An exposed β-strand edge poses a particular chemical problem: its backbone is already hydrogen-bonded to water, and a binder must replace those bonds while also suiting the side chains nearby. The target here, a type II toxin–antitoxin system antitoxin of the MqsA family from Eubacterium, presented such an edge among hydrophobic patches and charges of both signs.

Target sequence: MNGSNLIRKIQMECPLCDKVHEIEERTRIAKIIIKGEEINYVETYYLCPDSDENENEFVSGKMENVNLLNARNAYRKSHDLLTSDQIVAIREMYGLSQVDLARLLGWGEATISRYESKAIQDEAYDNMLRIIRENPKAALELLQKNTIIQ

The starting minibinder had 88 residues: RRRRRRRRRGGDRRLIKYLLLLLNDEHGVDFDDDNIFIRNFVDDSMWFIVDGEDLDIDEFLEAVARRVEAKGIDFEEVLRRAEALAAQ

Structure prediction before any mutation:
């Protein structure tokens, strides 16, 4: 990928101009070091065409959180770890909340939530999630053991 | 009001990225608030817009410090590690 790519133009309140006008949503390749390794990832940002070219880019806090999740997912892909979307898909396969899946696996209550949005799972946690994905009978047995009220 | 810190901090954008990454990964803290915007300059300096107010990086870091230290997080330790990562 060769620099910035226009994704769409949107009408929004511009925090640089304090008025509603057309803003460009754009992507580019960014770099960050994760666990000692340089990772290339796609970051999204806004560009205000009404501002000076030296100061016309911005992101929201929410957008930057998504950018960092993209960086974590780029690391995951290069290390054959489940991405955040894949972890969500495993949980949804069983109709479980984040807390309930964490409890099923004997993990801290926030563990699944963190892997879906904030942190990269280590290999042991990744292996367990893959086992649950590939062995639904084992998952159902754990559910039955942990939910006595069947 | 503007209080520009003229010191080199190894690239403001890189520092903020690592700070957010470390706060996310280690402490579950994020800035998933649409009231916060980060404005990027070509000279790698940054301004922050929080609830419509312009903050320089030092003012922003102070605001972050107050927020996370109320939760028992050692902000200076996290910041030092973010600075080391940004300097790579």
């Amino acid at each position: 990928m060769n620099g910035s790519n226009l994704i769409r133009k949107i009408q929004m309140e511009c925090p640089l101009c304090d008025k509603v006008h057309e803003i460009e949503e754009r992507t580019r390749i960014a770099k960050i070091i994760i666990k000692g390794e340089e990772i290339n990832y796609v970051e999204t940002y806004y560009l205000c065409p009404d501002s000076d070219e030296n100061e016309n880019e911005f992101v929201s806090g929410k957008m930057e959180n998504v950018n960092l999740l993209n960086a974590r997912n780029a690391y995951r892909k290069s290390h054959d770890l489940l991405t955040s979307d894949q972890i969500v898909a495993i949980r949804e396969m069983y109709g479980l909340s984040q807390v309930d899946l964490a409890r099923l696996l004997g993990w801290g209550e926030a563990t699944i939530s963190r892997y879906e949005s904030k942190a990269i799972q280590d290999e042991a946690y990744d292996n367990m999630l893959r086992i649950i994905r590939e062995n639904p009978k084992a998952a159902l047995e754990l559910l039955q053991k942990n939910t006595i009220i069947q | 009001r503007r209080r520009r810190r003229r010191r080199r901090r190894g690239g403001d954008r890189r520092l903020i990225k690592y700070l957010l990454l470390l706060l996310n990964d280690e402490h579950g803290v994020d800035f998933d608030d649409d009231n916060i915007f980060i404005r990027n300059f070509v000279d790698d300096s940054m301004w922050f817009i929080v609830d419509g107010e312009d903050l320089d990086i030092d003012e922003f870091l102070e605001a972050v410090a107050r927020r996370v230290e109320a939760k028992g997080i050692d902000f200076e330790e996290v910041l030092r590690r973010a600075e080391a990562l940004a300097a790579q």

All structures were predicted, and every outcome was computed from their interfaces rather than measured. Each design made substitutions in the best binder so far, called the parent, and was compared with it.

The first design, F37W, was predicted to be neutral. On the binder's first strand, phenylalanine lay against target P15, F58 and S60, and tryptophan also reached target M12, Y46 and V59. Covering more surface brought no evident advantage, and the parent was kept.

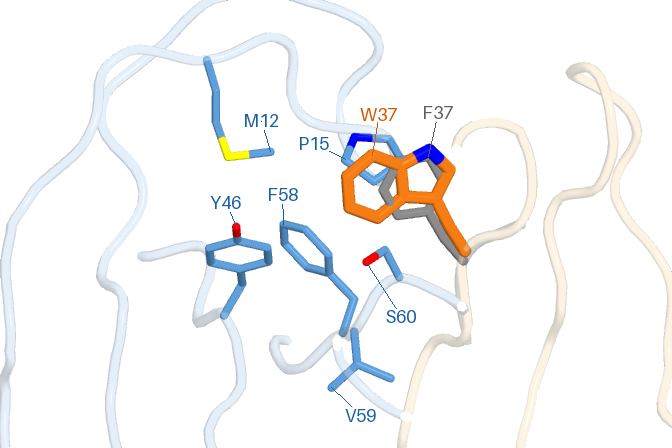
F37W near target M12, P15, Y46 and F58, with the old side chain gray, the new one orange and target residues blue. Only one of the repeated predictions is pictured each time, with dashes for its possible hydrogen bonds; the discussion ignores those that don't recur across predictions.

Y18M, in the binder's first helix, was likewise predicted to be neutral and was not adopted. Tyrosine touched target I32 and I33 and hydrogen-bonded to the I33 backbone. Methionine kept only the packing against I33, suggesting that this hydrogen bond was dispensable.

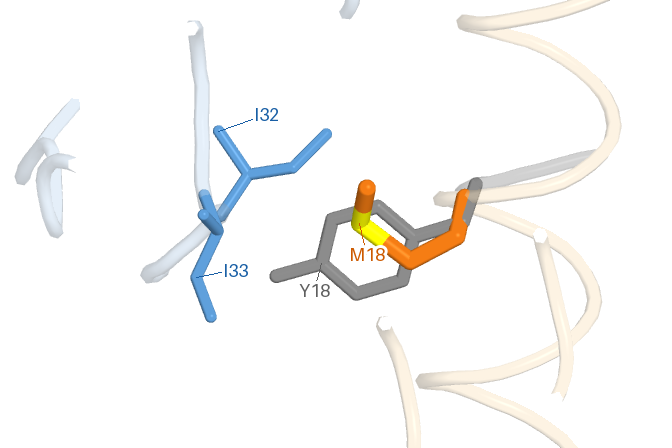
Y18M beside target I32 and I33.

F31S/R39M/F41Y was predicted to be deleterious. Binder R39 had rested on target L16 and held target E55 through a salt bridge and a hydrogen bond, neither of which methionine could reproduce. Binder positions 31 and 41 also lost their contacts with target K62 and E55, respectively, so no single substitution could be blamed.

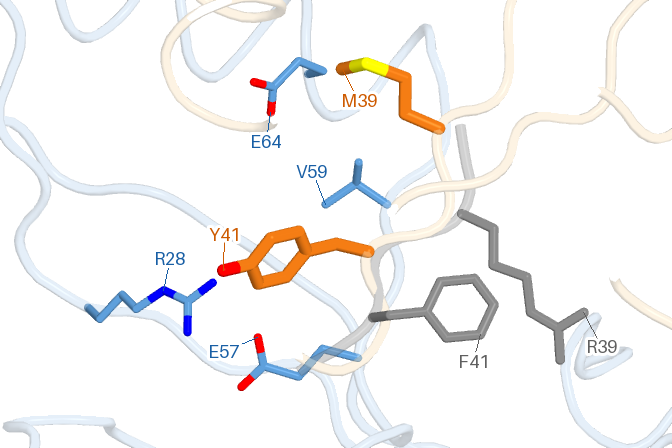
R39M and F41Y with target R28, E57, V59 and E64, the parent superimposed on the new pose.

For K17R, in the first helix, the prediction was deleterious. Arginine preserved lysine's hydrogen bond to target Y41 and salt bridge with target E43, and added a bond to the backbone of target K31. These contacts did not explain the decline.

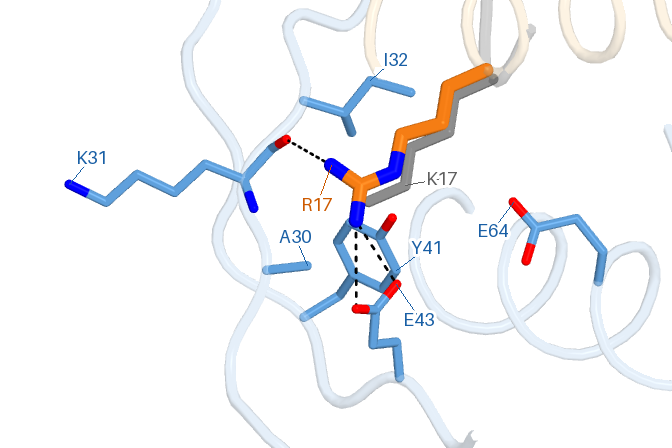
K17R among target K31, I32, Y41 and E43.

L21D/D33E/I36V was predicted to be strongly deleterious. Binder L21 had grazed target I32, I33, I34 and L68, a hydrophobic setting where a carboxylate was probably costly to desolvate. Although D21 paired with target R72, binder D25 lost its own bridge to that arginine. The loop substitution at 33 and the shorter strand residue at 36 may also have contributed.

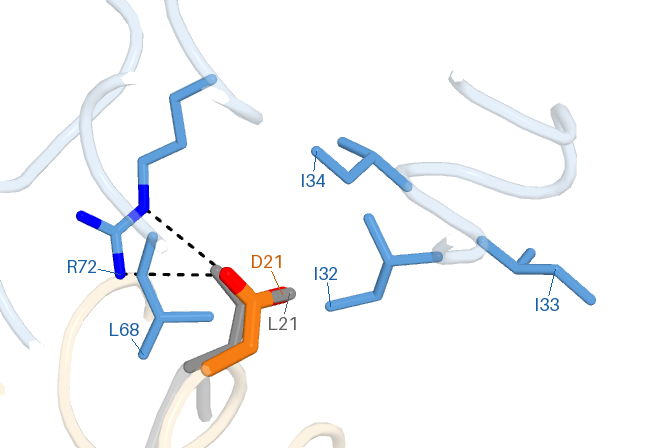
L21D with target I32, I33, I34, L68 and R72.

I36A alone was also predicted to be strongly deleterious. Both residues made the same backbone hydrogen bond with target G61, so the contacts offered no explanation. One possibility is that β-branched isoleucine supported the binder's strand and its internal packing better than alanine did.

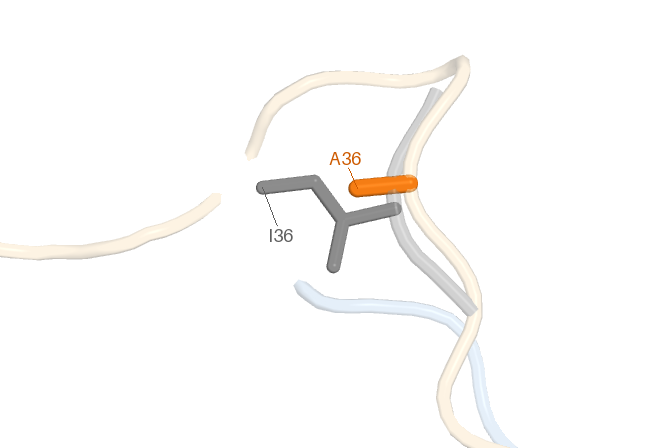
I36A, with no target residue near enough to be drawn.

The prediction for K17E/Y18F/D25H was strongly deleterious. In the parent, these helix positions bridged to target E43, covered target I32 and I33, and bridged to target R72, respectively. The variant could not be placed reliably on the target. Repulsion between binder E17 and target E43 was plausible, but was not tested separately.

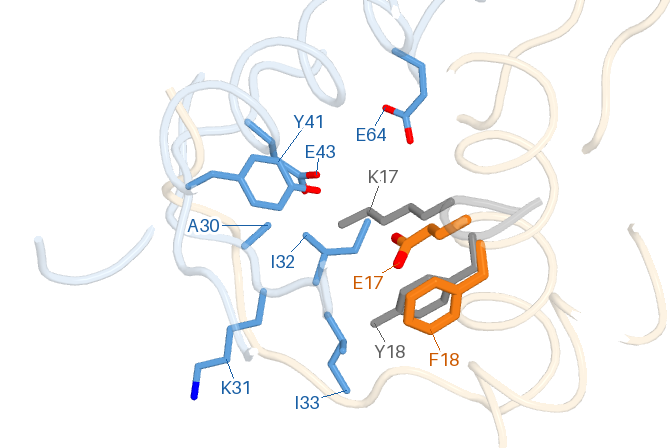
K17E and Y18F overlaid on the parent's pose, near target I32, I33, Y41 and E43.

On the first strand, N40K was predicted to be deleterious. Lysine retained the backbone pairing with target E57, touched target V59 and formed a salt bridge with target E43. It also approached target R28, whose positive charge may have outweighed those gains.

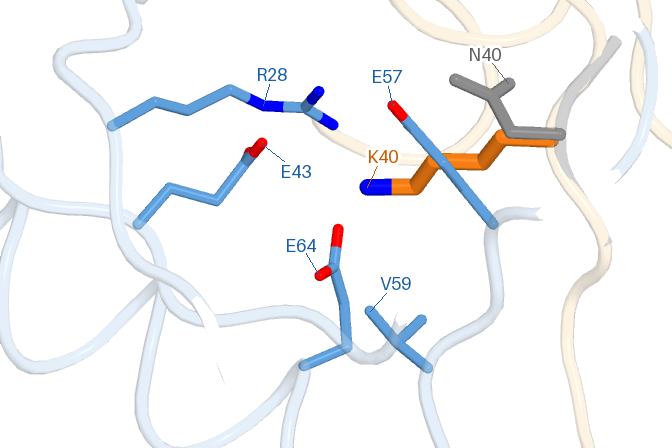
N40K among target R28, E43, E57 and V59.

N24Q was predicted to be beneficial. Asparagine, in the first helix, had simply leaned on target K118. Glutamine kept that contact and hydrogen-bonded to target N65 and R72, presumably because one more methylene brought its amide within reach. Binder L21 also gained contacts with target L68 and R72. This design became the parent.

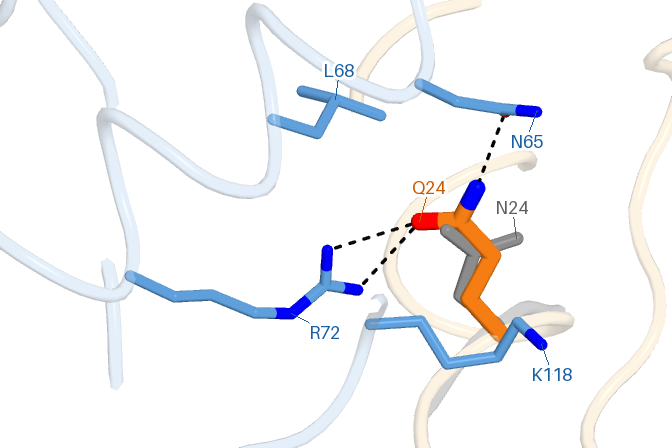
N24Q with target N65, L68, R72 and K118.

R13L/R39E/Q88R was predicted to be strongly deleterious. Leucine at 13 removed a salt bridge with target E43, while glutamate at 39 turned attraction to target E55 into a close meeting of like charges. At the binder's terminus, R88 only brushed target I33, where glutamine had packed. Poorer charge complementarity was a likely cause.

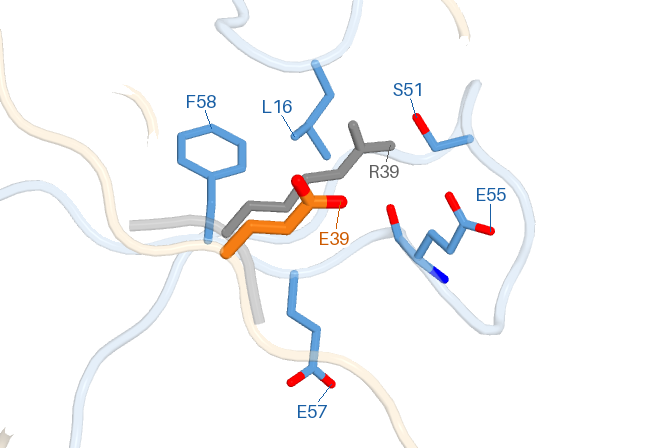
R39E near target L16, E55, E57 and F58.

The loop substitutions G28Q/D30R/F31A/D32I were together predicted to be strongly deleterious. Binder D30 had formed a salt bridge with target K118, and binder D32 had lain against target K62. No dependable pose emerged for the variant, but removing two acids and adding an arginine near these lysines probably suited the site poorly.

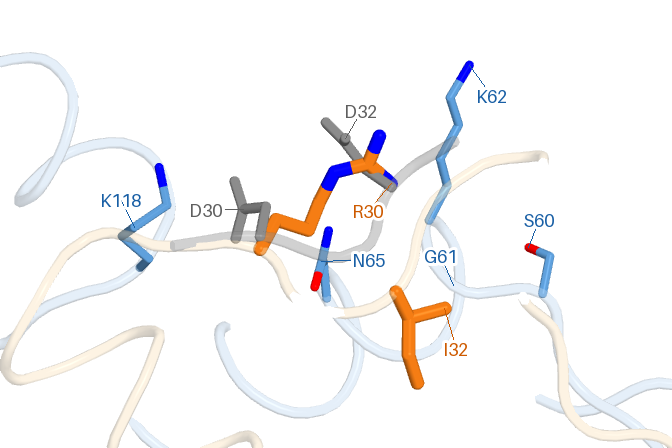
D32I and D30R overlaid on the parent's pose, near target K62, N65 and K118.

R1F/D32F/F37M/N40S gave a deleterious prediction. Methionine at 37 kept phenylalanine's partners, and serine at 40 kept the backbone pairing with target E57. However, position 32 no longer packed against target K62, and binder R39 lost part of its hold on target E55. Either loss may have mattered; position 1 had scarcely met the target.

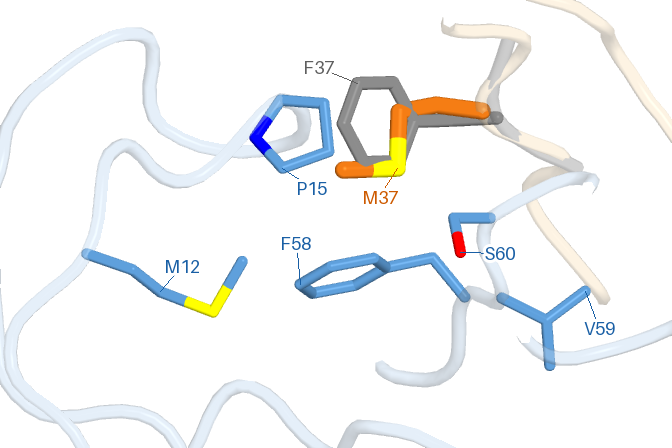
F37M against target P15, F58 and S60.

D25Q was predicted to be neutral, leaving the parent in place. This helix position gave up its salt bridge with target R72, retained its backbone hydrogen bond to target R114 and gained contact with target A119. Either the bridge was worth little or the new packing compensated.

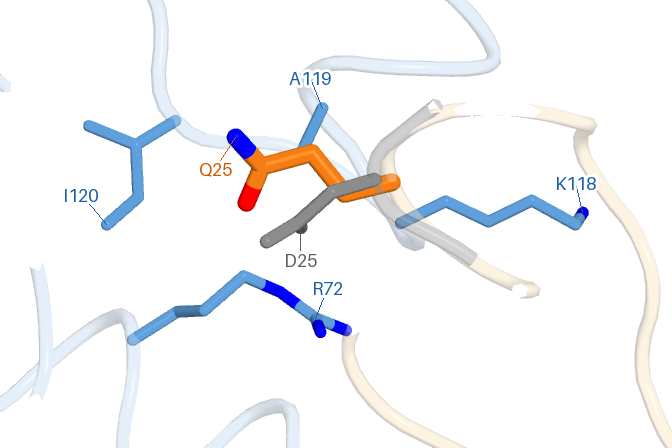
D25Q beside target R72, K118, A119 and I120.

F37W, now in the parent carrying Q24, was again predicted to be neutral and was set aside. As before, the indole extended beyond phenylalanine's footprint to target M12, Y46 and V59. The patch appeared to accept a larger ring without rewarding it.

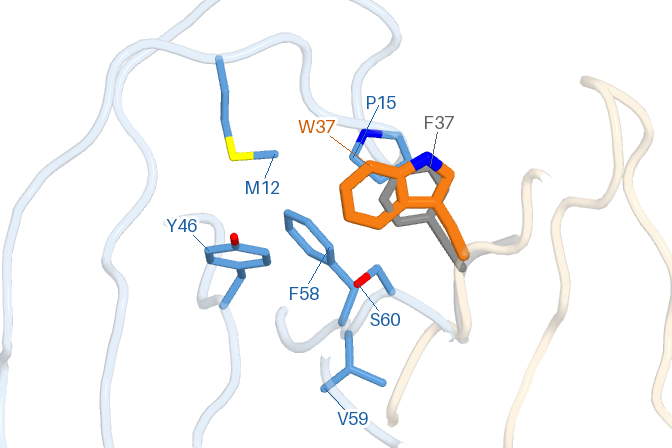
F37W with target M12, P15, Y46, F58, V59 and S60.

L21Y/N40I/V42K was predicted to be beneficial. Leucine at 21 had packed against target I32 and L68, whereas tyrosine lay against target I32, I34 and R72; an aromatic ring can suit both aliphatic neighbors and an arginine. Isoleucine at 40 added packing on target E57 and may have steadied the strand without introducing lysine's charge. Position 42 kept its contacts with target N54. Their shares of the gain were unresolved, and all three were carried forward.

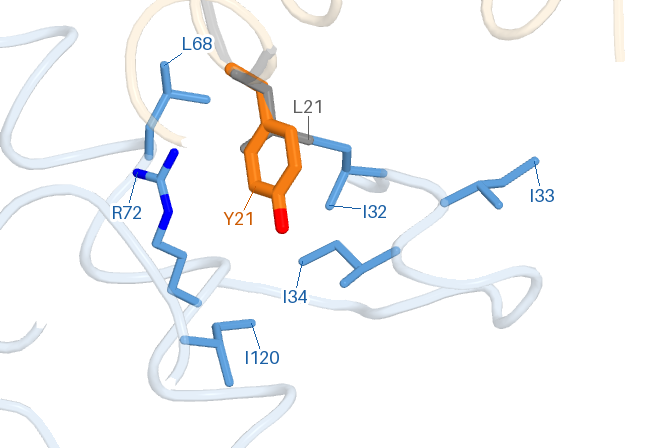
L21Y among target I32, I34, L68 and R72.

For R14T/I36T/F37L/K42H, the predicted effect was deleterious. Leucine at 37 lost the contact that phenylalanine had made with target F58. Positions 36 and 42 kept their backbone bonds, and position 14 lost only a glancing contact. Reduced packing at 37 or a more polar residue at 36 could have been responsible.

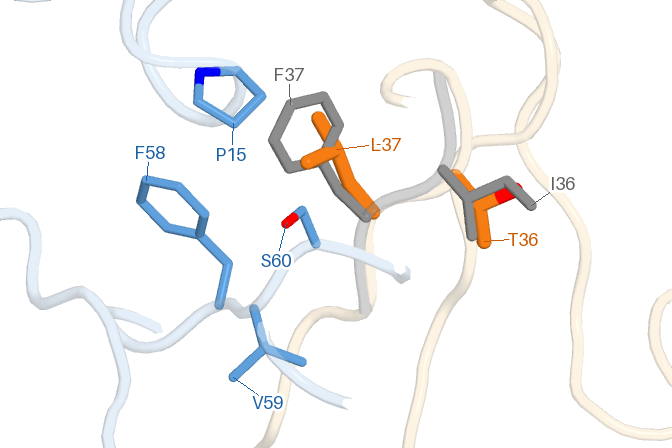
F37L and I36T near target P15, F58, V59 and S60.

R14E/F37W/L55M/A63F was predicted to be beneficial and became the parent. Tryptophan again spread onto target M12, Y46 and V59, while binder D30 and D32 gained hydrogen bonds to target N65. Yet F37W alone had been neutral in two earlier parents. Binder E14 only grazed target K31, and M55 and F63 had no persistent target contact, so the gain may have involved overall charge or the binder's own packing.

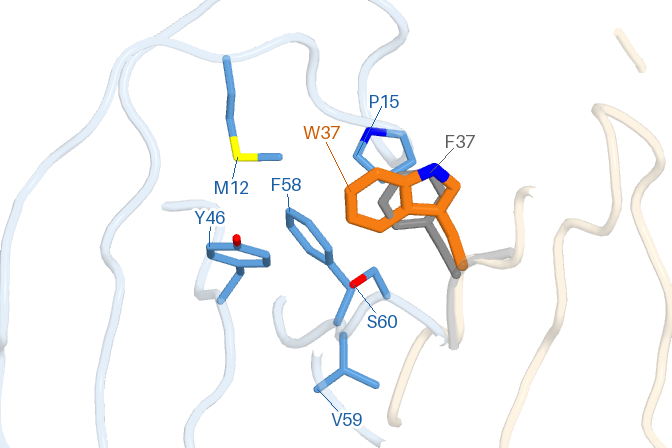
F37W beside target M12, P15, Y46, F58 and V59.

Q24D/D30N/D32E was predicted to be deleterious. Aspartate at 24 lost the hydrogen bonds to target N65 and R72, which the equally short asparagine had also lacked. Asparagine at 30 gave up the salt bridge with target K118, while glutamate at 32 still bonded to target N65. The losses at 24 and 30 were the likelier causes.

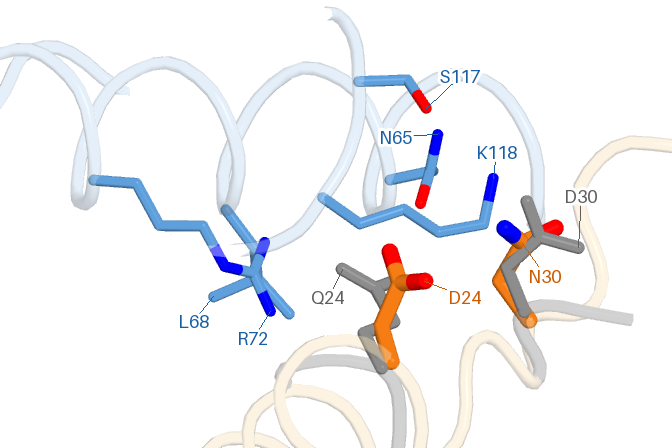
Q24D and D30N with target N65, R72 and K118.

The best design overall carried R14E/L21Y/N24Q/F37W/N40I/V42K/L55M/A63F. Its interface was modelled with confidence, and it was predicted to bind far better than the starting design.

Final sequence: RRRRRRRRRGGDRELIKYLLYLLQDEHGVDFDDDNIWIRIFKDDSMWFIVDGEDMDIDEFLEFVARRVEAKGIDFEEVLRRAEALAAQ

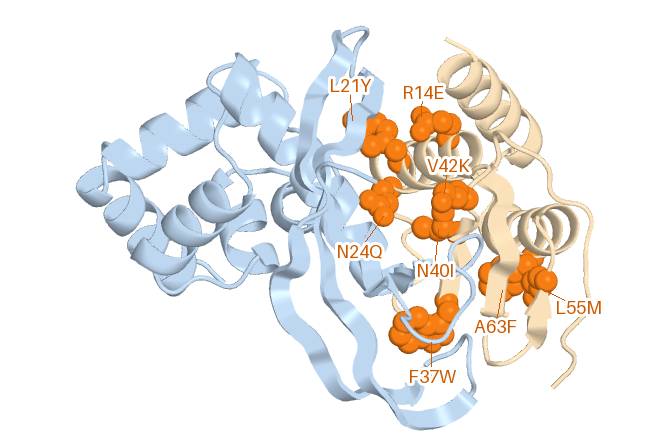
The final complex, with the target pale blue, the binder pale orange and side chains that differ from the start as orange spheres.

The predictions favored a binder whose residues 36, 38, 40 and 42 paired backbone to backbone with target G61, V59, E57 and N54. Side chains still mattered along this stretch: the best design had isoleucine at 36, 38 and 40, an aromatic ring at 37 over target P15 and F58, and arginine at 39 facing target E55. On the helix, the favored arrangement placed R13 and K17 near target E43 and Y41, large side chains at 18 and 21 over target I32 to I34, and glutamine at 24 reaching target N65 and R72, the only substitution predicted to help on its own. An acidic loop with D30 and D32 met target K118, K62 and N65.

The predictions argued directly against alanine at 36, lysine at 40 and arginine at 17. With less certainty, because the substitutions came in groups, they also disfavored acids at 17, 21, 24 or 39, loss of the arginines at 13 and 39, and removal of the loop's negative charge.